Side-chain preferences of a nanobody interface with YdeE

A tryptophan on one helix of the transcriptional regulator YdeE, from Erysipelotrichales, marks the site examined here. With a nearby phenylalanine and tyrosine, it presents an aromatic patch to a 120-residue nanobody. Every structure and binding effect described below is a computational prediction, not a measurement.

The target sequence is: MQETIIKGKKIRTNNNDIDAIMELWKTIFPLQLKGDMYAVYYNYASNHLGDYDLLIGTTTANLKESIQLKETKYIVVPVENNDIQNINKAWQAIWNDSQLEAKRTYQTDYEKYSEDGSITIHISVQ

The starting nanobody is: EVQLAESGGGLVEPGGSLRLSCAASGRISDVAAVGWGRQAPGKQRELVATITFRGKINYVDSVKGRFTISRDNAKNTVYLQMNSLKPEDTAVYYCNAIFSVSRGGSKHSWGQGTQVTVSS

This is the structural model for those sequences.
């Protein structure tokens, strides 16, 4: 049985409150956390247009807040060129794909920043 | 907010080298990525090299193998080593900080720029 528990710092926010998301990341960057980094979106009030929780962390962080990644089916979307500037474009493509949006379960979705530099978005479905 | 100041630009012959430096007022360890962009006459500004908070480096194809980005967090400085320079590298070079790793978009801070001229 594989449990993936991400330990980190969290806020409640939405896609329109970019400053809140930025301020959360600013608390994370200086910590220089080791291992794969996760930005986990969960506890959605509705779909991607509504409020959600965001937790940023790693599996090994010595931080108090945590979220268990849901054991479910995920569609994995690679971020073009593993470039952080393409993360928004990847999300826009997800939101504009009406067939994918119809399958989304909004349980836990996450961005994974692997130690090897790859960036992938994991979308819970079905 | 991070203030960025570039130095190291100048005139160089084709095939030559320059090393650009960027001093930051805020800690570069507090941002998502740092990088270098350039704006040639009559063209849009483009990022040519970036290095993320996880150490991932990206270059545009036109500079791969010739340019090397690096950062020194202790000195709060970003560097761009430019080798084998070509006339088409002539541009104002800007240091860049990327503050947000956000699915809603990115926020950038740019320096004032330093002129690089490759004359033949």
């Amino acid at each position: 049985m594989q449990e993936t528990i991400i330990k980190g710092k969290k806020i409640r926010t939405n896609n329109n409150d970019i400053d809140a998301i930025m301020e959360l990341w600013k608390t994370i960057f200086p910590l220089q956390l080791k291992g794969d980094m996760y930005a986990v979106y969960y506890n959605y009030a509705s779909n991607h247009l509504g409020d959600y929780d965001l937790l940023i962390g790693t599996t090994t962080a010595n931080l108090k807040e945590s979220i268990q990644l849901k054991e479910t089916k995920y569609i994995v979307v690679p971020v073009e060129n593993n470039d952080i500037q393409n993360i928004n474009k990847a999300w826009q493509a997800i939101w504009n794909d009406s067939q994918l949006e119809a399958k989304r379960t909004y349980q836990t979705d996450y961005e994974k920043y692997s130690e090897d530099g790859s960036i992938t978005i994991h979308i819970s479905v079905q | 907010e991070v203030q960025l100041a570039e130095s190291g630009g100048g005139l160089v012959e084709p095939g030559g080298s320059l090393r650009l430096s960027c001093a930051a007022s805020g800690r570069i360890s507090d941002v998502a990525a740092v990088g270098w962009g350039r704006q040639a006459p009559g063209k849009q500004r483009e990022l040519v090299a970036t290095i993320t908070f996880r150490g991932k480096i990206n270059y545009v194809d036109s500079v791969k193998g010739r340019f090397t980005i690096s950062r020194d967090n202790a000195k709060n400085t970003v560097y761009l080593q430019m080798n084998s320079l070509k006339p088409e590298d002539t541009a104002v070079y800007y240091c860049n900080a990327i503050f947000s790793v956000s699915r809603g978009g990115s926020k950038h801070s740019w320096g004032q720029g330093t002129q690089v001229t490759v004359s033949s």

Residues are numbered sequentially along each chain, not by an antibody scheme. Each round applies replacements to the current lead, the best design so far.

The first round introduces V31L/R54F/I98F/G105H, and the predicted verdict is destabilizing for binding. In CDR2, R54 donates a hydrogen bond to the backbone of target G35, which phenylalanine exchanges for packing against target M37 and Y113. Binder positions 31 and 98 keep their partners, and H105 reaches target I18. The lost bond may outweigh the added packing, but no replacement is isolated. The starting design remains the lead.

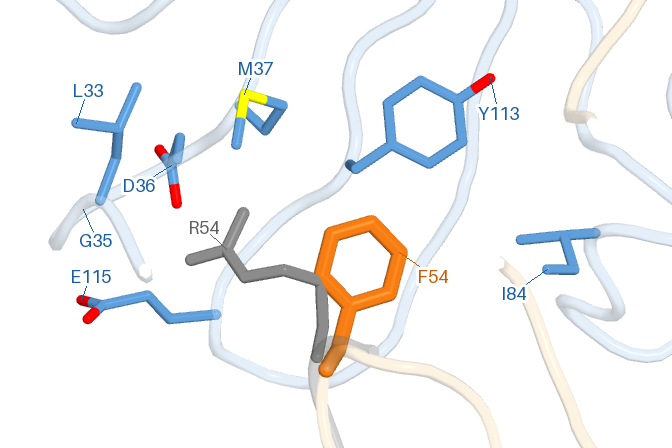
R54F near target G35, M37 and Y113, with the old side chain in gray, the new one in orange and target residues in blue. These views use one predicted model apiece and draw its polar contacts as dashes; the discussion ignores those that don't recur across predictions.

According to the structural model, A32P/K56H/V101L/R103K decreases binding. In CDR3, position 101 loses its backbone hydrogen bond to target W25. Lysine at 103 stays among target Y41, Y52, W91 and W95 but lacks arginine's hydrogen bond to target N15. Binder P32 still meets target F29, and H56 adds target N82. The missing bonds are a plausible cost, and the set is discarded.

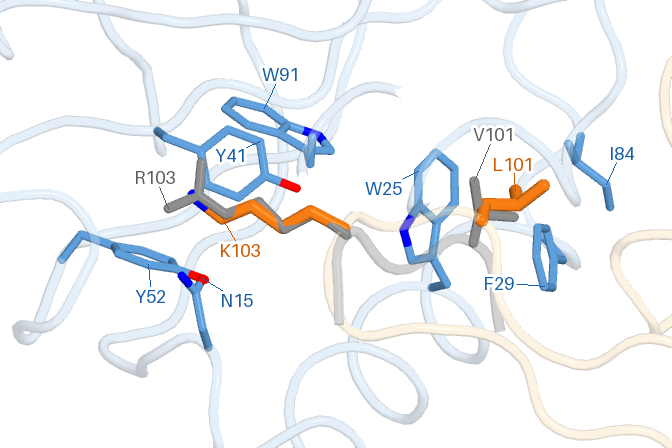
R103K and V101L with target N15, W25, Y41 and W91.

Applied to the current lead, S29E/R103P is predicted to favor binding. Proline keeps the contacts with target Y41, W91 and W95 and the backbone hydrogen bond to target N88, while giving up target Y52 and the bond to target N15. It also removes a positive charge close to target R104, so a compact, neutral ring may suit this aromatic pocket better. Binder E29 only grazes target F29 and Q32, though its contribution cannot be excluded. Both replacements are carried forward.

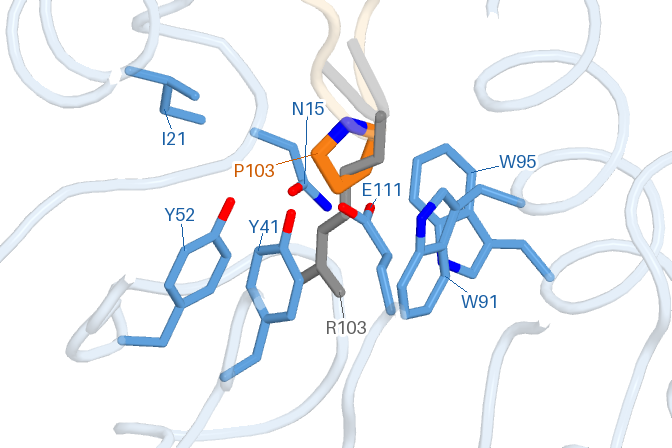
R103P among target N15, Y41, Y52, W91 and W95.

With F53W, computed affinity improves over the current lead. This CDR2 position lies against target W25, F29 and Y113 before and after, although contact with target M37 lapses. Nearby, binder R54 and N58 gain hydrogen bonds to the backbones of target Y113 and N81, respectively. The gain belongs to this single replacement, perhaps because the broad indole covers the aromatic patch and settles the surrounding loop. W53 joins the lead.

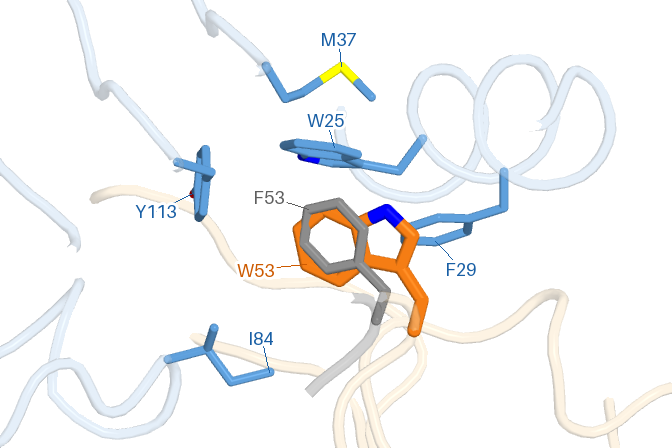
F53W beside target W25, F29, M37 and Y113.

The binder with D30M/K56S/N58F/S102L is predicted to underperform the current lead by a wide margin. In the lead, these positions contact target P30, G117, D83 and I21, respectively, and N58 also bonds to the backbone of target N81. The variant cannot be placed reliably on the target, so no new contacts are available to explain the loss. None of the replacements is kept.

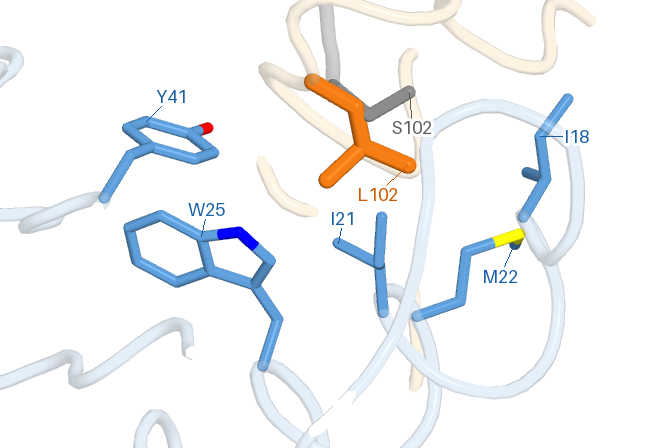
S102L with target I18, I21, M22 and W25.

V31Y/W53V likely makes the nanobody a looser binder in the model. Tyrosine at 31 remains at the fringe of target F29, while valine at 53 retains F29 but no longer reaches target W25 or Y113. A short, branched side chain seems unable to span the patch. The lead is unchanged.

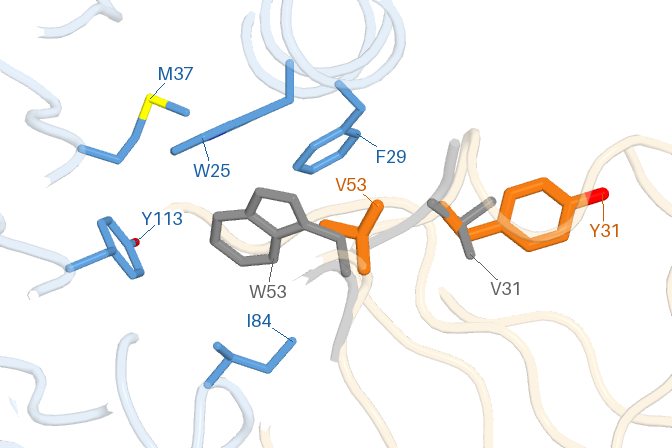
W53V and V31Y with target W25, F29 and Y113.

For D30F/W53F, the computed verdict is destabilizing for binding. Binder F30 adds target F29 to its contact with target P30, and F53 resumes its earlier packing, but binder R54 loses its bond to the backbone of target Y113. This agrees with the earlier advantage of tryptophan, although D30F may share responsibility. The pair is set aside.

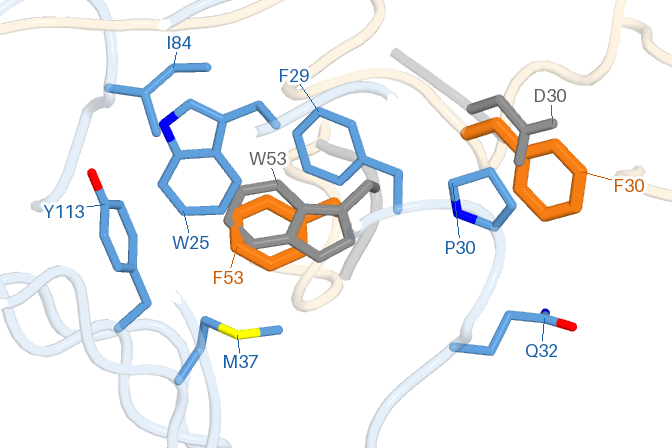
W53F and D30F with target W25, F29, P30 and Y113.

The structural model indicates that P103N/K107M decreases binding. Asparagine preserves the pocket contacts and adds hydrogen bonds to target N15 and Y52. Methionine at 107, however, forfeits the salt bridge to target D19 and contact with target I18, and binder V101 loses its backbone bond to target W25. The new bonds may not repay the lost charge pair or the cost of burying an amide. The lead keeps P103 and K107.

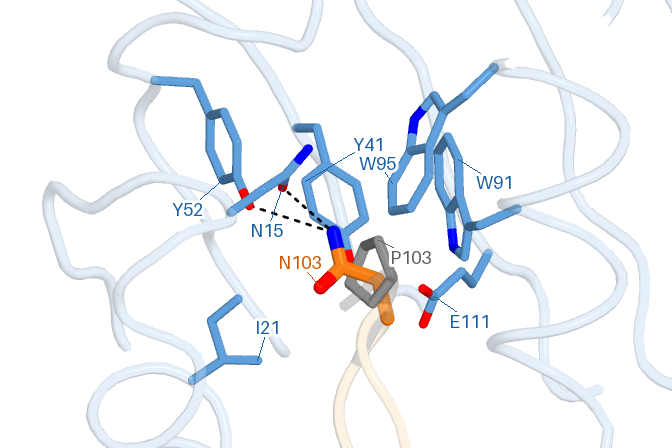
P103N among target N15, Y41, Y52, W91 and W95.

Introduced into the current lead, V31H/F99L is expected to favor binding. Histidine, like valine, only brushes target F29, and leucine takes over phenylalanine's contact with target M22. These unchanged partners do not explain the improvement. Both replacements are retained.

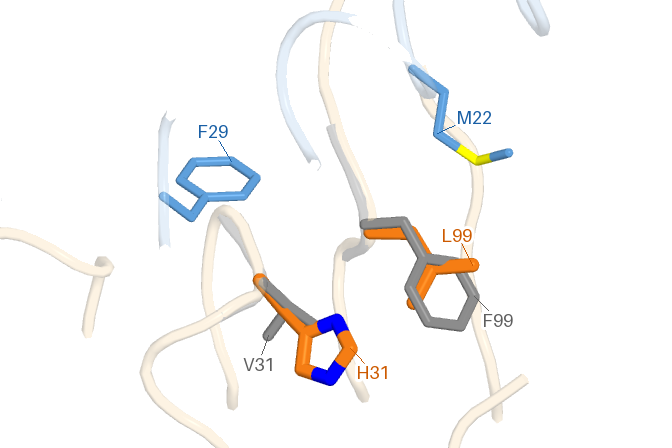
F99L and V31H with target M22 and F29.

With A32V/L99S/S100R/S102T, predicted affinity falls far below that of the current lead. Binder S100 rests on target M22 and W25, whereas arginine extends to target I87 and N88 and forms a salt bridge with target E111. Position 102 shifts from target I21 to N15, position 32 shifts from target F29 to I84, and S99 stays on target M22. Binder V101 also loses its bond to target W25. The pattern suggests a costly rearrangement of CDR3, and the set is dropped.

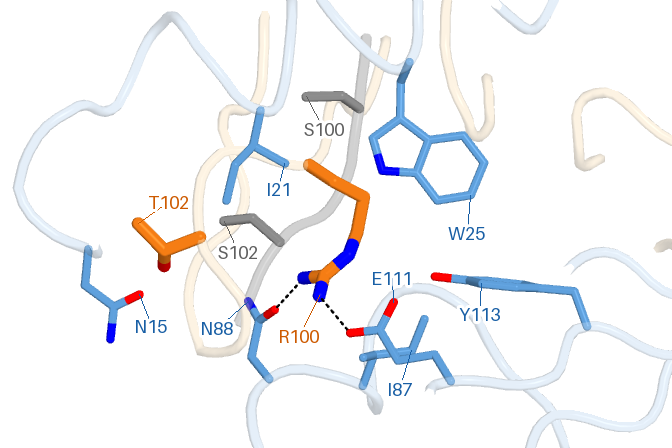
S100R and S102T with target N15, I21, I87, N88 and E111.

The binder with D30V/W53L greatly underperforms the current lead in the prediction. W53, which in this lead touches target W25, F29, M37 and Y113, gives way to a leucine that reaches only F29. Position 30 leaves target P30, and binder S100 and V101 lose their interactions with target W25. As with valine, hydrophobicity alone appears insufficient at 53, though D30V may add to the damage. Neither is adopted.

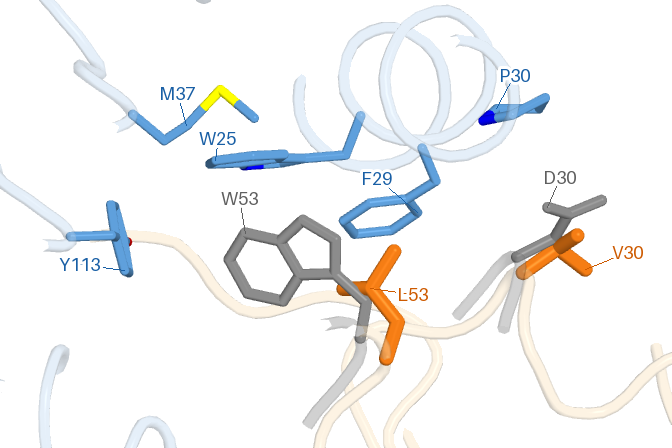
W53L and D30V with target W25, F29, P30 and Y113.

H31F/L99F likely yields a much looser binder, as modelled. Position 31 remains marginal to target F29 and position 99 remains on target M22, while binder D30 and I98 lose contact with target P30 and I84, respectively. These modest changes do not readily account for so large a decline. The lead stands.

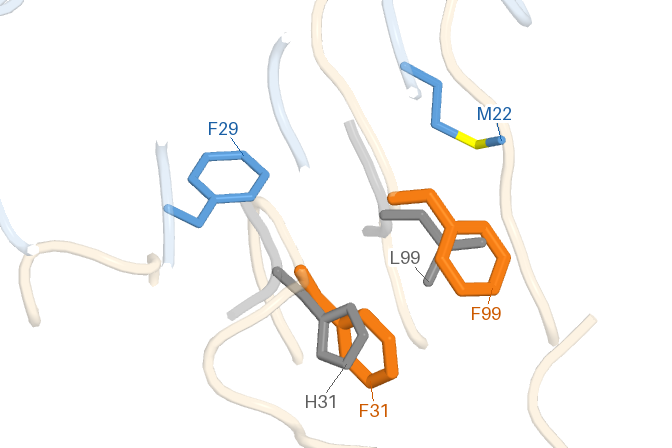
L99F and H31F beside target M22 and F29.

The predicted verdict on L99F/S102G is destabilizing for binding. Phenylalanine again meets target M22, while glycine gives up serine's packing against target I21 and makes only glancing contacts. Added loop flexibility could contribute, as could the return of F99. The lead retains L99 and S102.

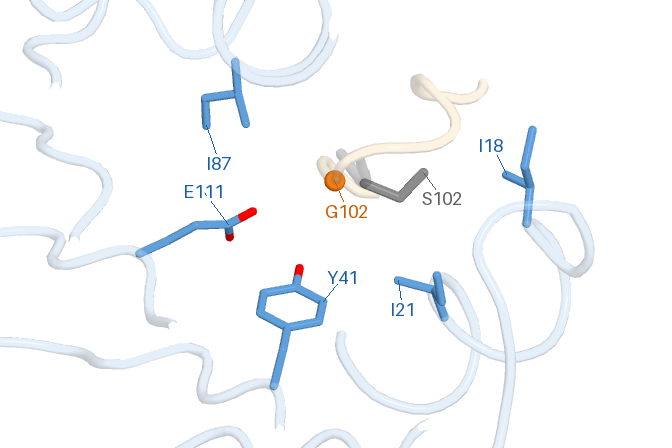
S102G with target I21, Y41, I87 and E111.

According to the structural model, K56V leaves binding essentially unaffected. Lysine lies against target G117 and valine scarcely reaches it, suggesting that this CDR2 contact contributes little. The replacement is not taken up in this round.

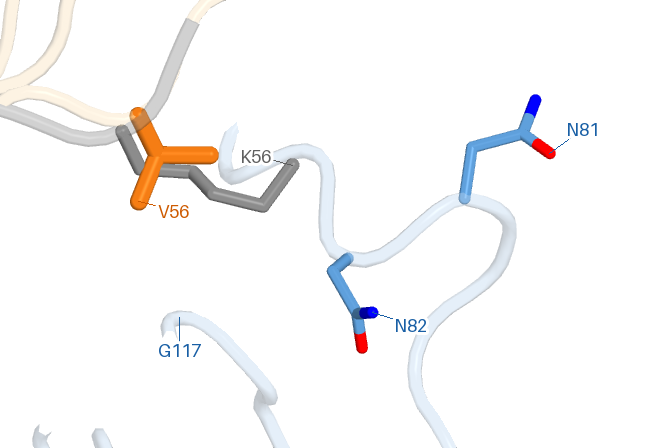
K56V near target N81, N82 and G117.

Applied to the current lead, A32L/T52S/K56V/G105M is computed to favor binding. In CDR1, leucine extends alanine's contact with target F29 to target W25 and I84. In CDR3, methionine settles against target N16 and I18, where glycine offered almost nothing. Binder V56 meets target N82 and G117, S52 draws back from target I84, and binder W53 and S100 lose target W25. The larger side chains at 32 and 105 plausibly supply the gain, but neither is tested alone. All four are kept.

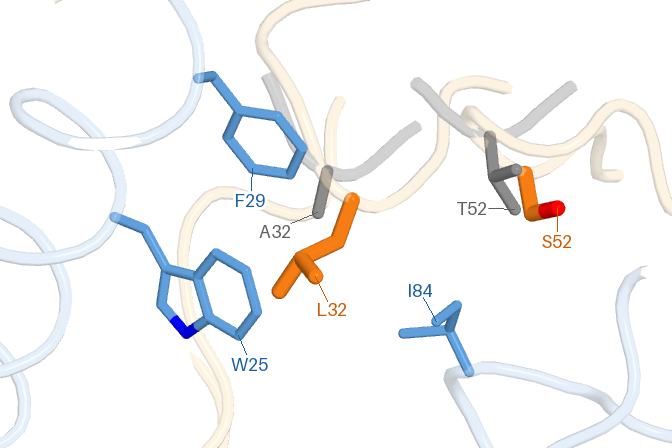
A32L and T52S with target W25, F29 and I84.

This design is the best overall. It carries S29E/V31H/A32L/T52S/F53W/K56V/F99L/R103P/G105M and is predicted to bind far better than the starting nanobody, with a confidently modelled interface.

Its sequence is: EVQLAESGGGLVEPGGSLRLSCAASGRIEDHLAVGWGRQAPGKQRELVATISWRGVINYVDSVKGRFTISRDNAKNTVYLQMNSLKPEDTAVYYCNAILSVSPGMSKHSWGQGTQVTVSS

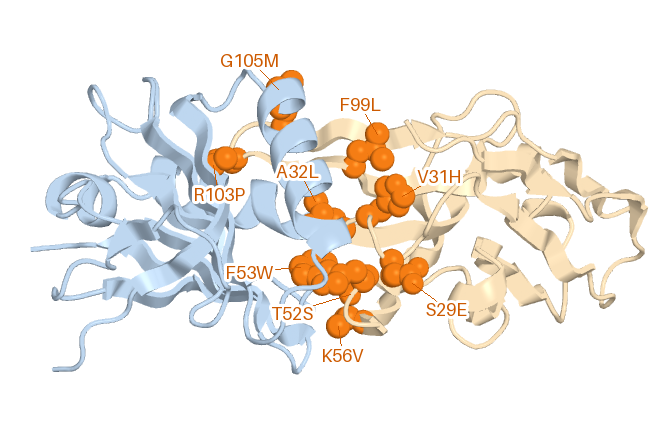
The final complex, with the target in pale blue, the binder in pale orange and side chains that differ from the start as orange spheres.

The predictions favor a binder that engages both aromatic regions of YdeE. The clearest preference is for tryptophan at binder position 53, against target F29 and Y113. Evidence from combined replacements supports proline at 103 in the pocket of target Y41, W91 and W95, leucine at 32 between target W25, F29 and I84, and methionine at 105 beside target I18. It also supports leucine at 99 on target M22, together with histidine at 31. Around this packing, the favored design keeps binder R54 and N58 bonded to the target backbone, K107 paired with target D19, aspartate at 30, and small serines at 100 and 102.

The predictions disfavor designs with aliphatic side chains at 53, hydrophobic ones at 30, a return to phenylalanine at 99, or added bulk at 100 and 102, although each of these appears only alongside other replacements. Extra hydrogen bonds or salt bridges do not assure better predicted binding when established contacts are lost with them.